# An antibody Fv against a Clostridium GIY-YIG domain protein

One helical lysine stood out on the target, a GIY-YIG domain protein from Clostridium. In the starting complex, the antibody Fv met it in three ways: two aspartates paired with its charge, a tryptophan lay against it, and backbone hydrogen bonds held its main chain. All structures and binding outcomes described here were computed, not measured.

Target sequence: MKIKVIGIYGIEDVETGNIYVGQSTDIGKRWSNHDSFLKAGKHKYKKLQEAYNLDCKRIKYTILEECSREKLQEREEFWMEYVKKIDGWTLINKQPYGGVNKKVTDTSNMKKAQQGANNGNCKYDIEIIIEIKEMINMGLSNTEISKKTGINRNYISQIRTGQKWSCMNILPI

Starting Fv: VH: EVKLLESGGGLVKPGGSLKLSCTASGISLSSGVYSWVRQIPEKRLEWVASIWRRGDTDYPDSVAGRFTISRDNVRNILYLQMSSLRSEDTALYYCARGIKLEYWGQGTLVTVSS VL: DIVMTQAAFSNPVTLGTSASISCRSTKSLVNSNGKIQLYWYLQKPGQSPQLLIYQLKNRASGVPNRFSSSGSGTDFTLRISRVEAEDVGVYYCAQIFRTSITFGGGTKLEIK

In silico complex, binder last:
Amino acid sequence: MKIKVIGIYGIEDVETGNIYVGQSTDIGKRWSNHDSFLKAGKHKYKKLQEAYNLDCKRIKYTILEECSREKLQEREEFWMEYVKKIDGWTLINKQPYGGVNKKVTDTSNMKKAQQGANNGNCKYDIEIIIEIKEMINMGLSNTEISKKTGINRNYISQIRTGQKWSCMNILPI
Amino acid sequence: EVKLLESGGGLVKPGGSLKLSCTASGISLSSGVYSWVRQIPEKRLEWVASIWRRGDTDYPDSVAGRFTISRDNVRNILYLQMSSLRSEDTALYYCARGIKLEYWGQGTLVTVSS
Amino acid sequence: DIVMTQAAFSNPVTLGTSASISCRSTKSLVNSNGKIQLYWYLQKPGQSPQLLIYQLKNRASGVPNRFSSSGSGTDFTLRISRVEAEDVGVYYCAQIFRTSITFGGGTKLEIK
């Protein structure tokens, strides 16, 4: 049996914050297709194609959430709305041909949002949340994680149980 | 772009001391987990120290009590203070970032020789 | 203490064919949440180690899908399909248990 990753993913131009949100029952295959079109200069989303042509390292693929097949439409819609709320990200899903020409003269707000992220209702950087999720995956207890990070045990418990940051089960950890 | 650059290696006699530095750019040392890993020439890698976000430290028995990892968050420099050095401490010393060691420096060579 | 064992050399392979590199541990690497704490690193000639695979099956960012890893709790295999010249180097398995890290002795990939 071939193992497939089912879920929601993002394709981001890290210099502009333009991001495409997609869903697939086989993310690995879907990403290969995207990469093939980018390499051929034939990608459907002009803003991603232009970024790739300038520097292919600008294009970043991220798994936003693994979920069941039955939840794909619901979770894709959630992530599309969530991305719109993040300073520095611009959802491009309905602009396959580049949309209306907009001048982008300053990407510093996007970097600020990513570096000091106030992801919705939380003051912690996304990097520390990722670190906590990595420690959870390694089998560390809430007490051990709290000792290593300085983060409150109850908050770590909320991350572990999915009460907080479940929408950010996005990175292969 | 994250870059790690080690320095401070050199030749030292057994029983001596040496302090290694690792300068970080593109990331703050106050975030994340940082480690020292050494490589004996043409042989295996050996983890020797880690420092966690809150400043908690971990060491293997082979260097416990002789090596101290520390960092200066203002200058963004990671340190390894080595004392009571032995010939078996001769190695290329890397600094690395992340729980799963995602980023590595280029290494600095320490030679302990009588 | 956990010991990670690798042969020093792989069986030589022809470019474009597959290669396999074995790793064994003296203890199970399955942690309390069922995840297998096995890691693979590649050190190309003259370079620092780079992460290839984490927690048995997950490829690190930028690692081609021709690299894959499988195994049980103590017996592990890194497979490289369609070996390329750039794959030459020493492959290290490692375990990361809580705060402790142990590496295998490394396996040098040989090309005919």

Numbering runs sequentially along each chain rather than following an antibody scheme. Binder residues are marked VH or VL, and unmarked residues, such as that lysine, Lys148, belong to the target. The starting Fv served as the first lead.

## Candidate 1

With VH Ser31→Gly and VL Arg98→Ala, engagement with the target was predicted to be preserved. In CDR-L3, VL Arg98 had formed a salt bridge with Glu144, whereas the alanine rested against Leu140. In CDR-H1, the serine had lacked a steady partner, and the glycine only grazed Glu127 and Glu131. Some contacts with Asn137, Met138 and Lys148 were lost elsewhere. The Glu144 bridge appeared dispensable, but without a net gain the starting Fv remained the current lead.

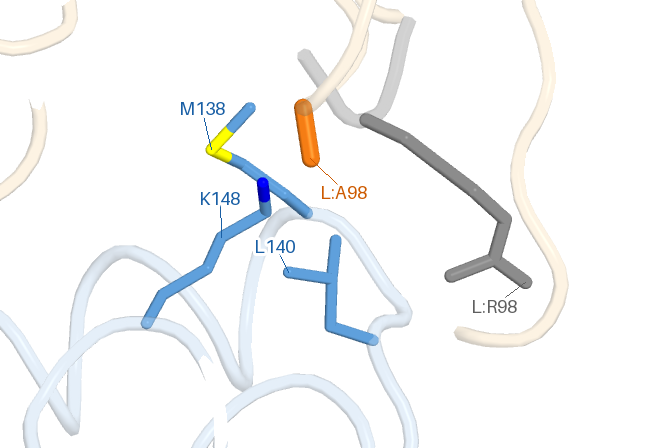
VL Arg98→Ala is shown near Met138, Leu140 and Lys148, with the old binder laid onto the new pose, the old side chain gray, the new one orange and target residues blue. Throughout, dashed lines are the polar contacts of just the one model drawn; some don't hold up in repeat predictions, and the text doesn't count them.

## Candidate 2

Our model estimated that VL Asn31→Arg and VL Lys35→Val, both in CDR-L1, boosted binding. The asparagine had hydrogen-bonded to the backbone of Asn137 and Met138, which the arginine only brushed. The valine lay against Asn137, as the lysine had.

The pose also shifted. VH Trp52 reached Met138, VH Ile99 reached Glu134, and VL Asn33 traded its bonds to the target backbone for one to the Asn137 side chain, while VH Arg53 lost its backbone bond to Lys148. The benefit may have come from this resettling, and neither mutation could be credited alone. Both were carried forward.

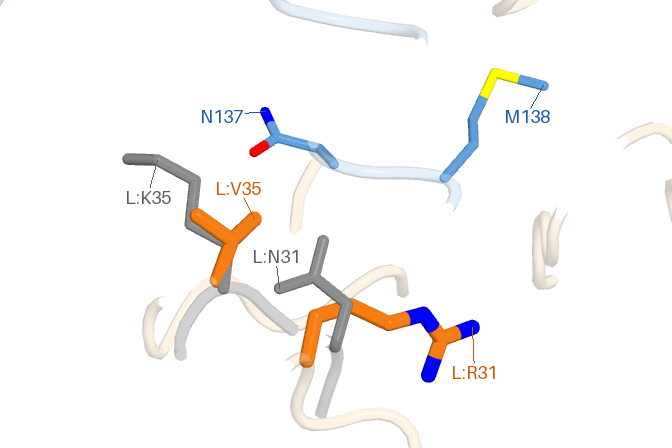
VL Asn31→Arg and VL Lys35→Val are shown beside Asn137 and Met138, with the old binder laid onto the new pose.

## Candidate 3

When VH Val33→Thr and VL Ile96→Gly were assessed, the candidate outperformed the current lead in predicted binding. In CDR-H1, the valine had scarcely reached Glu131, but the threonine hydrogen-bonded to it through both backbone and side chain. Threonine is close to valine in shape and offers a hydroxyl, a natural partner for a carboxylate.

The CDR-L3 glycine gave up most of the packing against Met138. VH Trp52 also left that methionine, and VL Gln37 lost a bond to the Asn137 backbone. The new bonds plausibly outweighed these losses, although the threonine was not tested alone. This candidate became the current lead.

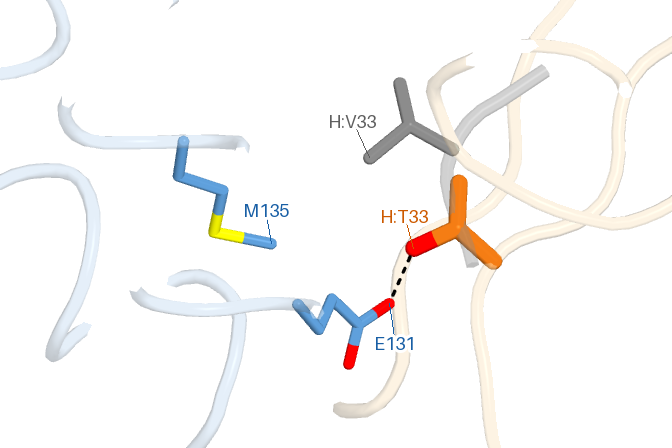
VH Val33→Thr is shown with Glu131 and Met135.

## Candidate 4

Against the target, VH Ile99→Met and VL Thr99→Phe made for a far worse predicted binder. VH Ile99, in CDR-H3, had nestled against Glu131, Glu134, Met135 and Met138 along one helix, while VL Thr99, in CDR-L3, had only skimmed Leu140 and Lys148. No reliable pose emerged, so the new contacts were unknown. A flexible methionine may have fitted the helix less well than the branched isoleucine, or the phenyl ring may have crowded the interface. Neither mutation was kept.

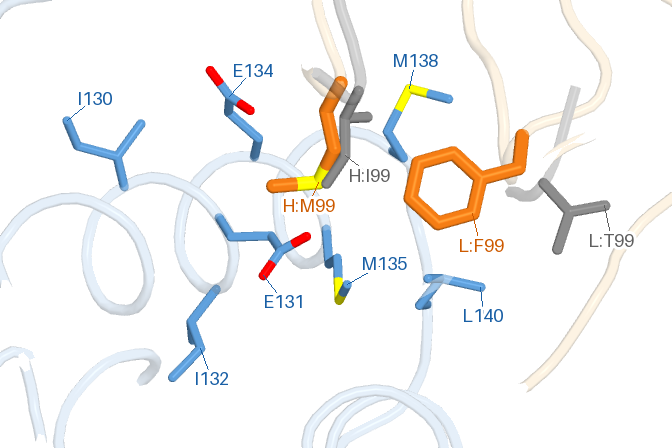
VH Ile99→Met and VL Thr99→Phe are overlaid on the earlier pose near Glu131, Glu134, Met135, Met138 and Leu140.

## Candidate 5

VH Arg97→Leu with VL Arg98→Val was predicted to disfavor complex formation strongly. VH Arg97, in CDR-H3, had paired with Glu127. VL Arg98 had paired with Glu144 while contacting Leu140 and the Met138 backbone. Neither aliphatic replacement could form a salt bridge, and the candidate could not be placed with confidence. Since alanine had been tolerated at VL 98, suspicion fell mainly on losing VH Arg97, though a poorly fitting valine remained possible. The current lead stood.

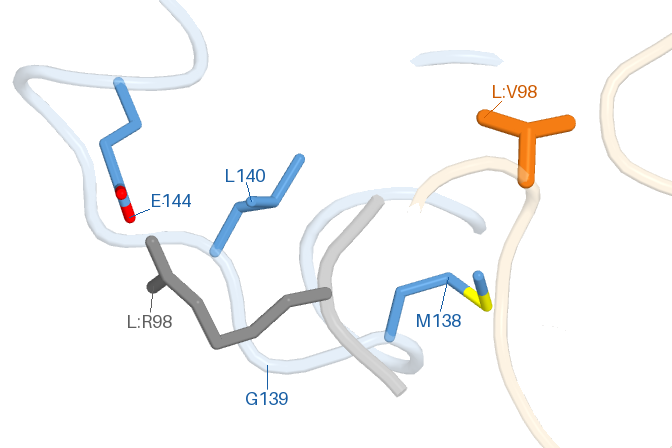
VL Arg98→Val is overlaid on the earlier pose beside Met138, Gly139, Leu140 and Glu144.

## Candidate 6

VH Asp58→Ser and VL Tyr54→Leu seemed to leave predicted affinity intact. The CDR-H2 aspartate had formed a salt bridge with Lys148, and the framework tyrosine had leaned on Pro172. Each replacement kept only a glancing contact with the same partner. Neither interaction appeared essential, perhaps because other CDR-H2 residues still held Lys148 and the proline lay at the margin of the site. The mutations were not adopted.

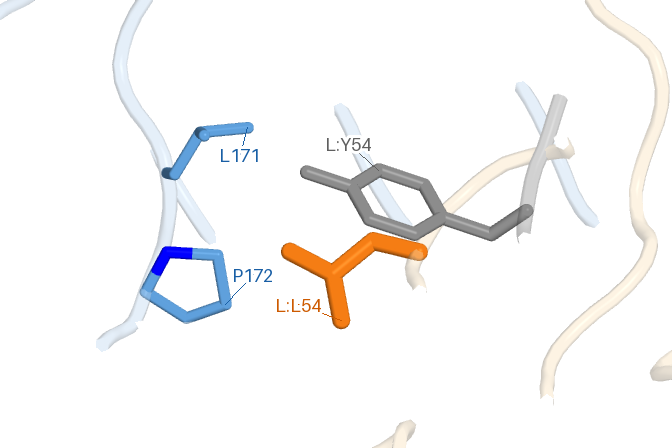
VL Tyr54→Leu is shown with Leu171 and Pro172.

## Candidate 7

Once the binder took on VH Gly32→Ala, VH Trp52→Tyr and VH Lys100→Arg, its engagement was predicted to be enhanced. The CDR-H3 arginine kept the salt bridge to Glu134 and added packing against it, as a broad, flat guanidinium group can. The CDR-H2 tyrosine preserved the aromatic contact with Met135 and Lys148, and the CDR-H1 alanine, like the glycine, hardly met Glu131.

Elsewhere, VH Asp56 gained a salt bridge to Lys147, VL Arg31 settled against Asn137, and VL Gln37 hydrogen-bonded to Glu134. Fuller engagement of Glu134 was a plausible cause, but the credit belonged to the set. All three mutations entered the current lead.

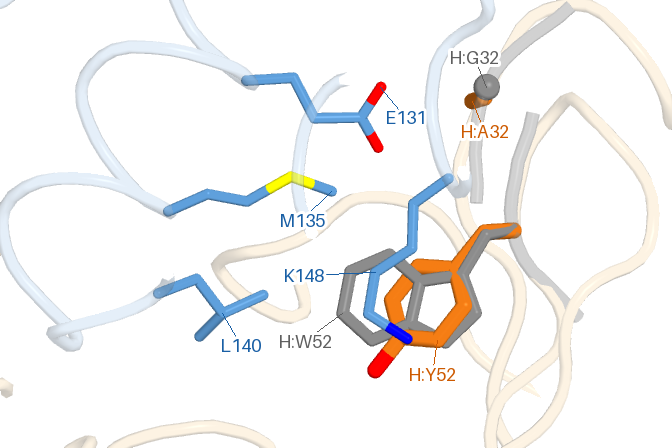
VH Trp52→Tyr and VH Gly32→Ala are shown with Glu131, Met135, Leu140 and Lys148.

## Candidate 8

Our model estimated that VH Ser28→Pro and VL Ser100→Pro did not appreciably change binding. VH 28, in CDR-H1, had no lasting contact in either form, and the CDR-L3 proline lost only a faint touch on Met138. VL Arg31 gained a bond to the Met138 backbone, while VL Arg98 lost its bonds to Met138 and Gly139 and VL Tyr39 ceased packing against Glu134. Both loops seemed to tolerate a rigid residue without profiting from it, and the current lead was retained.

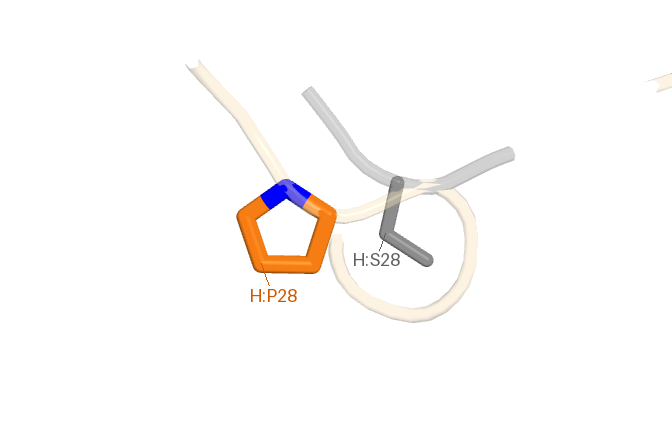
VH Ser28→Pro is shown with no target residue near enough to be drawn.

## Candidate 9

VH Ser28→Pro was next assessed with VH Arg54→Ala, and the candidate fell far below the current lead in predicted binding. The serine had been without a steady partner, but VH Arg54, in CDR-H2, had made a backbone hydrogen bond to Lys148 and lain across Lys148, Thr149 and Gly150. No trustworthy pose was obtained. The earlier contacts did not readily explain so large a drop, since the proline had just been tolerated and alanine can make the same backbone bond. The pair was set aside.

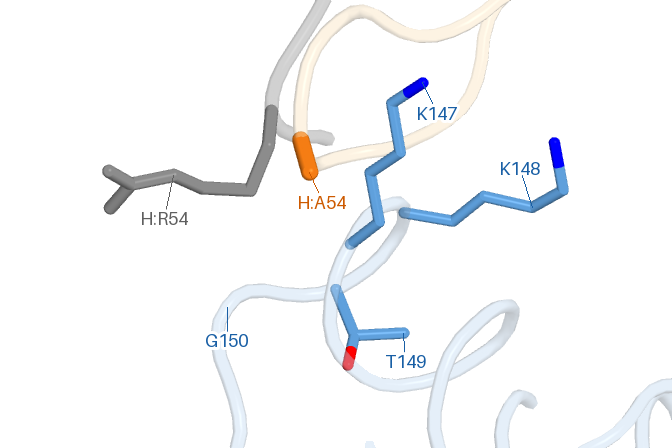
VH Arg54→Ala is overlaid on the earlier pose near Lys147, Lys148, Thr149 and Gly150.

## Candidate 10

VH Asp56→Glu and VH Ile99→Phe made for a much poorer binder in the model. The CDR-H2 glutamate reproduced the aspartate's packing and salt bridges with Lys147 and Lys148. The phenylalanine still met Glu134, Met135 and Met138, but no longer Glu131. In addition, VH Tyr52 lost Met135, and VH Arg53 and VL Arg31 lost bonds to the target backbone. This pattern suggested that the bulky ring disturbed the seating of neighboring loops, although the longer acid could have contributed. Neither mutation was retained.

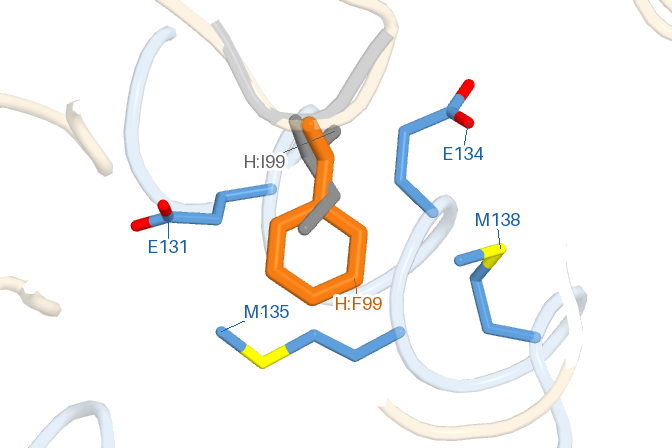
VH Ile99→Phe is shown with Glu131, Glu134, Met135 and Met138, with the old binder laid onto the new pose.

## Candidate 11

Together, VH Thr33→Lys, VL Arg31→Gln and VL Asn58→Gly were computed to disfavor complex formation sharply. The lysine lost the threonine's hydrogen bonds to Glu131 and, despite its complementary charge, only brushed that residue and Met138. The glutamine kept the contacts with Asn137 and added a bond to the Met138 backbone, while the CDR-L2 glycine lost a marginal contact with the target's Lys60.

VL Gln37 and VL Tyr39 also lost contacts with Glu134, and VH Arg53 lost its bond to Lys148. The likeliest inference was that a long lysine could not replace a short, well-placed hydroxyl. The current lead stayed in place.

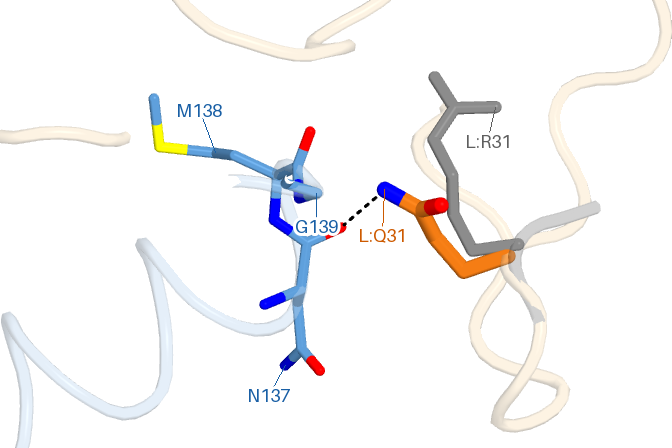
VL Arg31→Gln is shown with Asn137, Met138 and Gly139, with the old binder laid onto the new pose.

## Candidate 12

VH Arg54→Ala and VL Arg98→Asn seemed to enhance predicted affinity. The alanine kept the backbone bond to Lys148 and the packing against Lys148 and Thr149, giving up only Gly150. The asparagine surrendered the arginine's interactions with Gly139, Leu140 and Glu144 and merely grazed Met138. Meanwhile, VL Thr99 came against Leu140 and VL Arg31 bonded to the Met138 backbone.

Less positive charge near Lys147 and Lys148 may have helped, but the contacts explained neither the gain nor the contrast with candidate 9, where the same alanine had a different companion. Both mutations were carried forward.

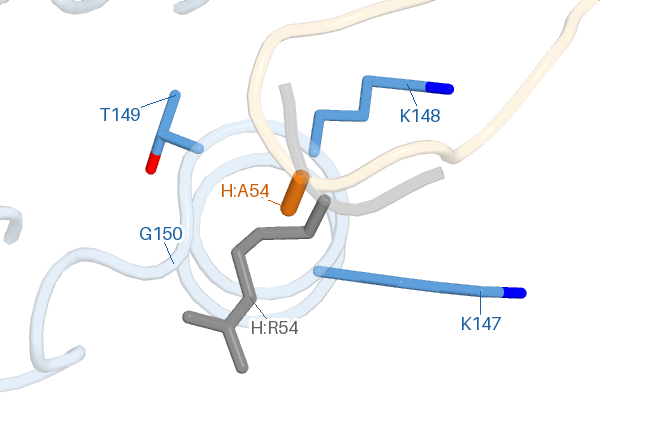
VH Arg54→Ala is shown with Lys147, Lys148, Thr149 and Gly150.

## Candidate 13

With VH Ile99→Asn and VL Arg59→Asp, engagement was expected to be severely impaired. A polar amide replaced the hydrocarbon that had covered Met135, Met138 and the adjacent glutamates. The CDR-L2 arginine had made only slight contact with Leu171. The model found no dependable pose. Loss of nonpolar packing was the more probable cause, although the charge reversal might also have mattered near an acidic surface. The candidate was dropped.

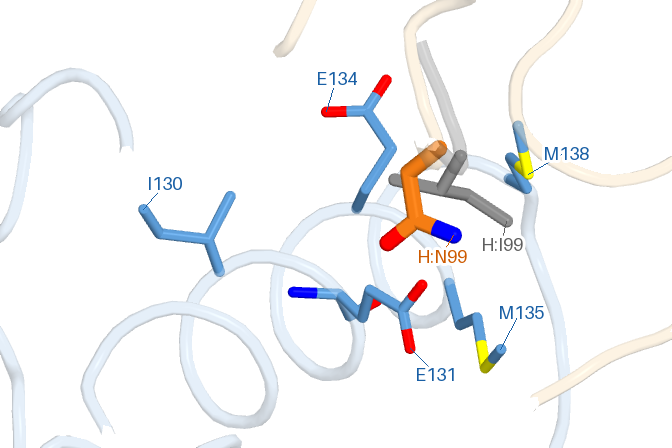
VH Ile99→Asn is overlaid on the earlier pose near Glu131, Glu134, Met135 and Met138.

## Candidate 14

Our model estimated that VH Ile99→Asn and VH Arg100→Tyr greatly diminished binding. These CDR-H3 neighbors had supplied the packing along the helix and a salt bridge to Glu134. Asparagine is a poor substitute for a hydrophobic side chain, and tyrosine carries no positive charge. Either change could have been responsible, and the pose was too uncertain to separate them. The current lead was unchanged.

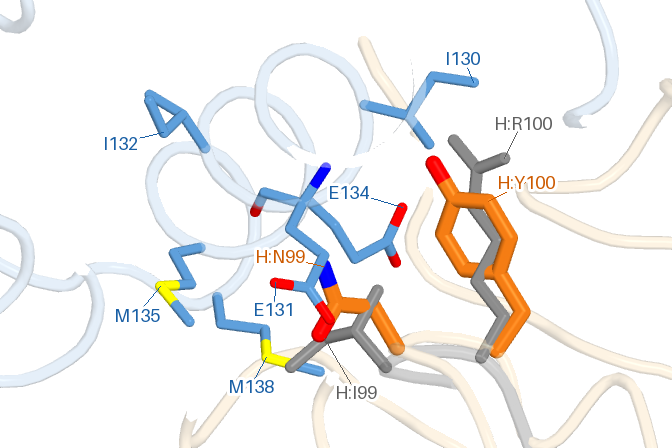
VH Ile99→Asn and VH Arg100→Tyr are overlaid on the earlier pose near Glu131, Glu134, Met135 and Met138.

## The final design and what the target favored

Candidate 12 was the best overall, with predicted binding far better than that of the starting Fv and an interface modelled with moderate confidence. Its VH carried Gly32→Ala, Val33→Thr, Trp52→Tyr, Arg54→Ala and Lys100→Arg. Its VL carried Asn31→Arg, Lys35→Val, Ile96→Gly and Arg98→Asn.

Final Fv: VH: EVKLLESGGGLVKPGGSLKLSCTASGISLSSATYSWVRQIPEKRLEWVASIYRAGDTDYPDSVAGRFTISRDNVRNILYLQMSSLRSEDTALYYCARGIRLEYWGQGTLVTVSS VL: DIVMTQAAFSNPVTLGTSASISCRSTKSLVRSNGVIQLYWYLQKPGQSPQLLIYQLKNRASGVPNRFSSSGSGTDFTLRISRVEAEDVGVYYCAQGFNTSITFGGGTKLEIK

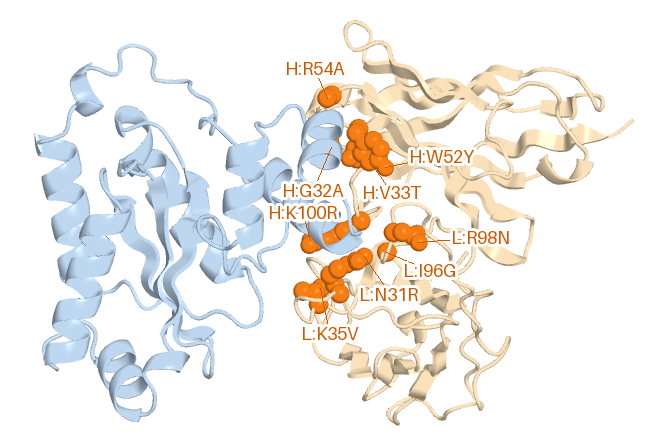
The whole final complex is shown with the target pale blue, the binder pale orange and the side chains that differ from the start as orange spheres.

The predictions favored a compact hydrophobic center surrounded by partners for the target's glutamates. VH Ile99 covered Met135 and Met138, while arginines at VH 97, VH 53 and VH 100 paired with Glu127, Glu131 and Glu134, respectively. A short hydrogen-bond donor at VH 33 also suited Glu131.

Around Lys148, the favored arrangement was an aromatic ring at VH 52, an acid at VH 56 and backbone bonds from VH 53 and VH 54. CDR-L1 held Asn137 through both packing and hydrogen bonds, with arginine at VL 31 and valine at VL 35 favored as a pair. The salt bridges from VH Asp58 and VL Arg98 appeared optional.

The predictions argued against a flexible, aromatic or polar replacement for VH Ile99, a long side chain at VH 33, and removal of the positive charge at VH 97 or VH 100. Each of these cautions remained an inference from mutations tested in combination.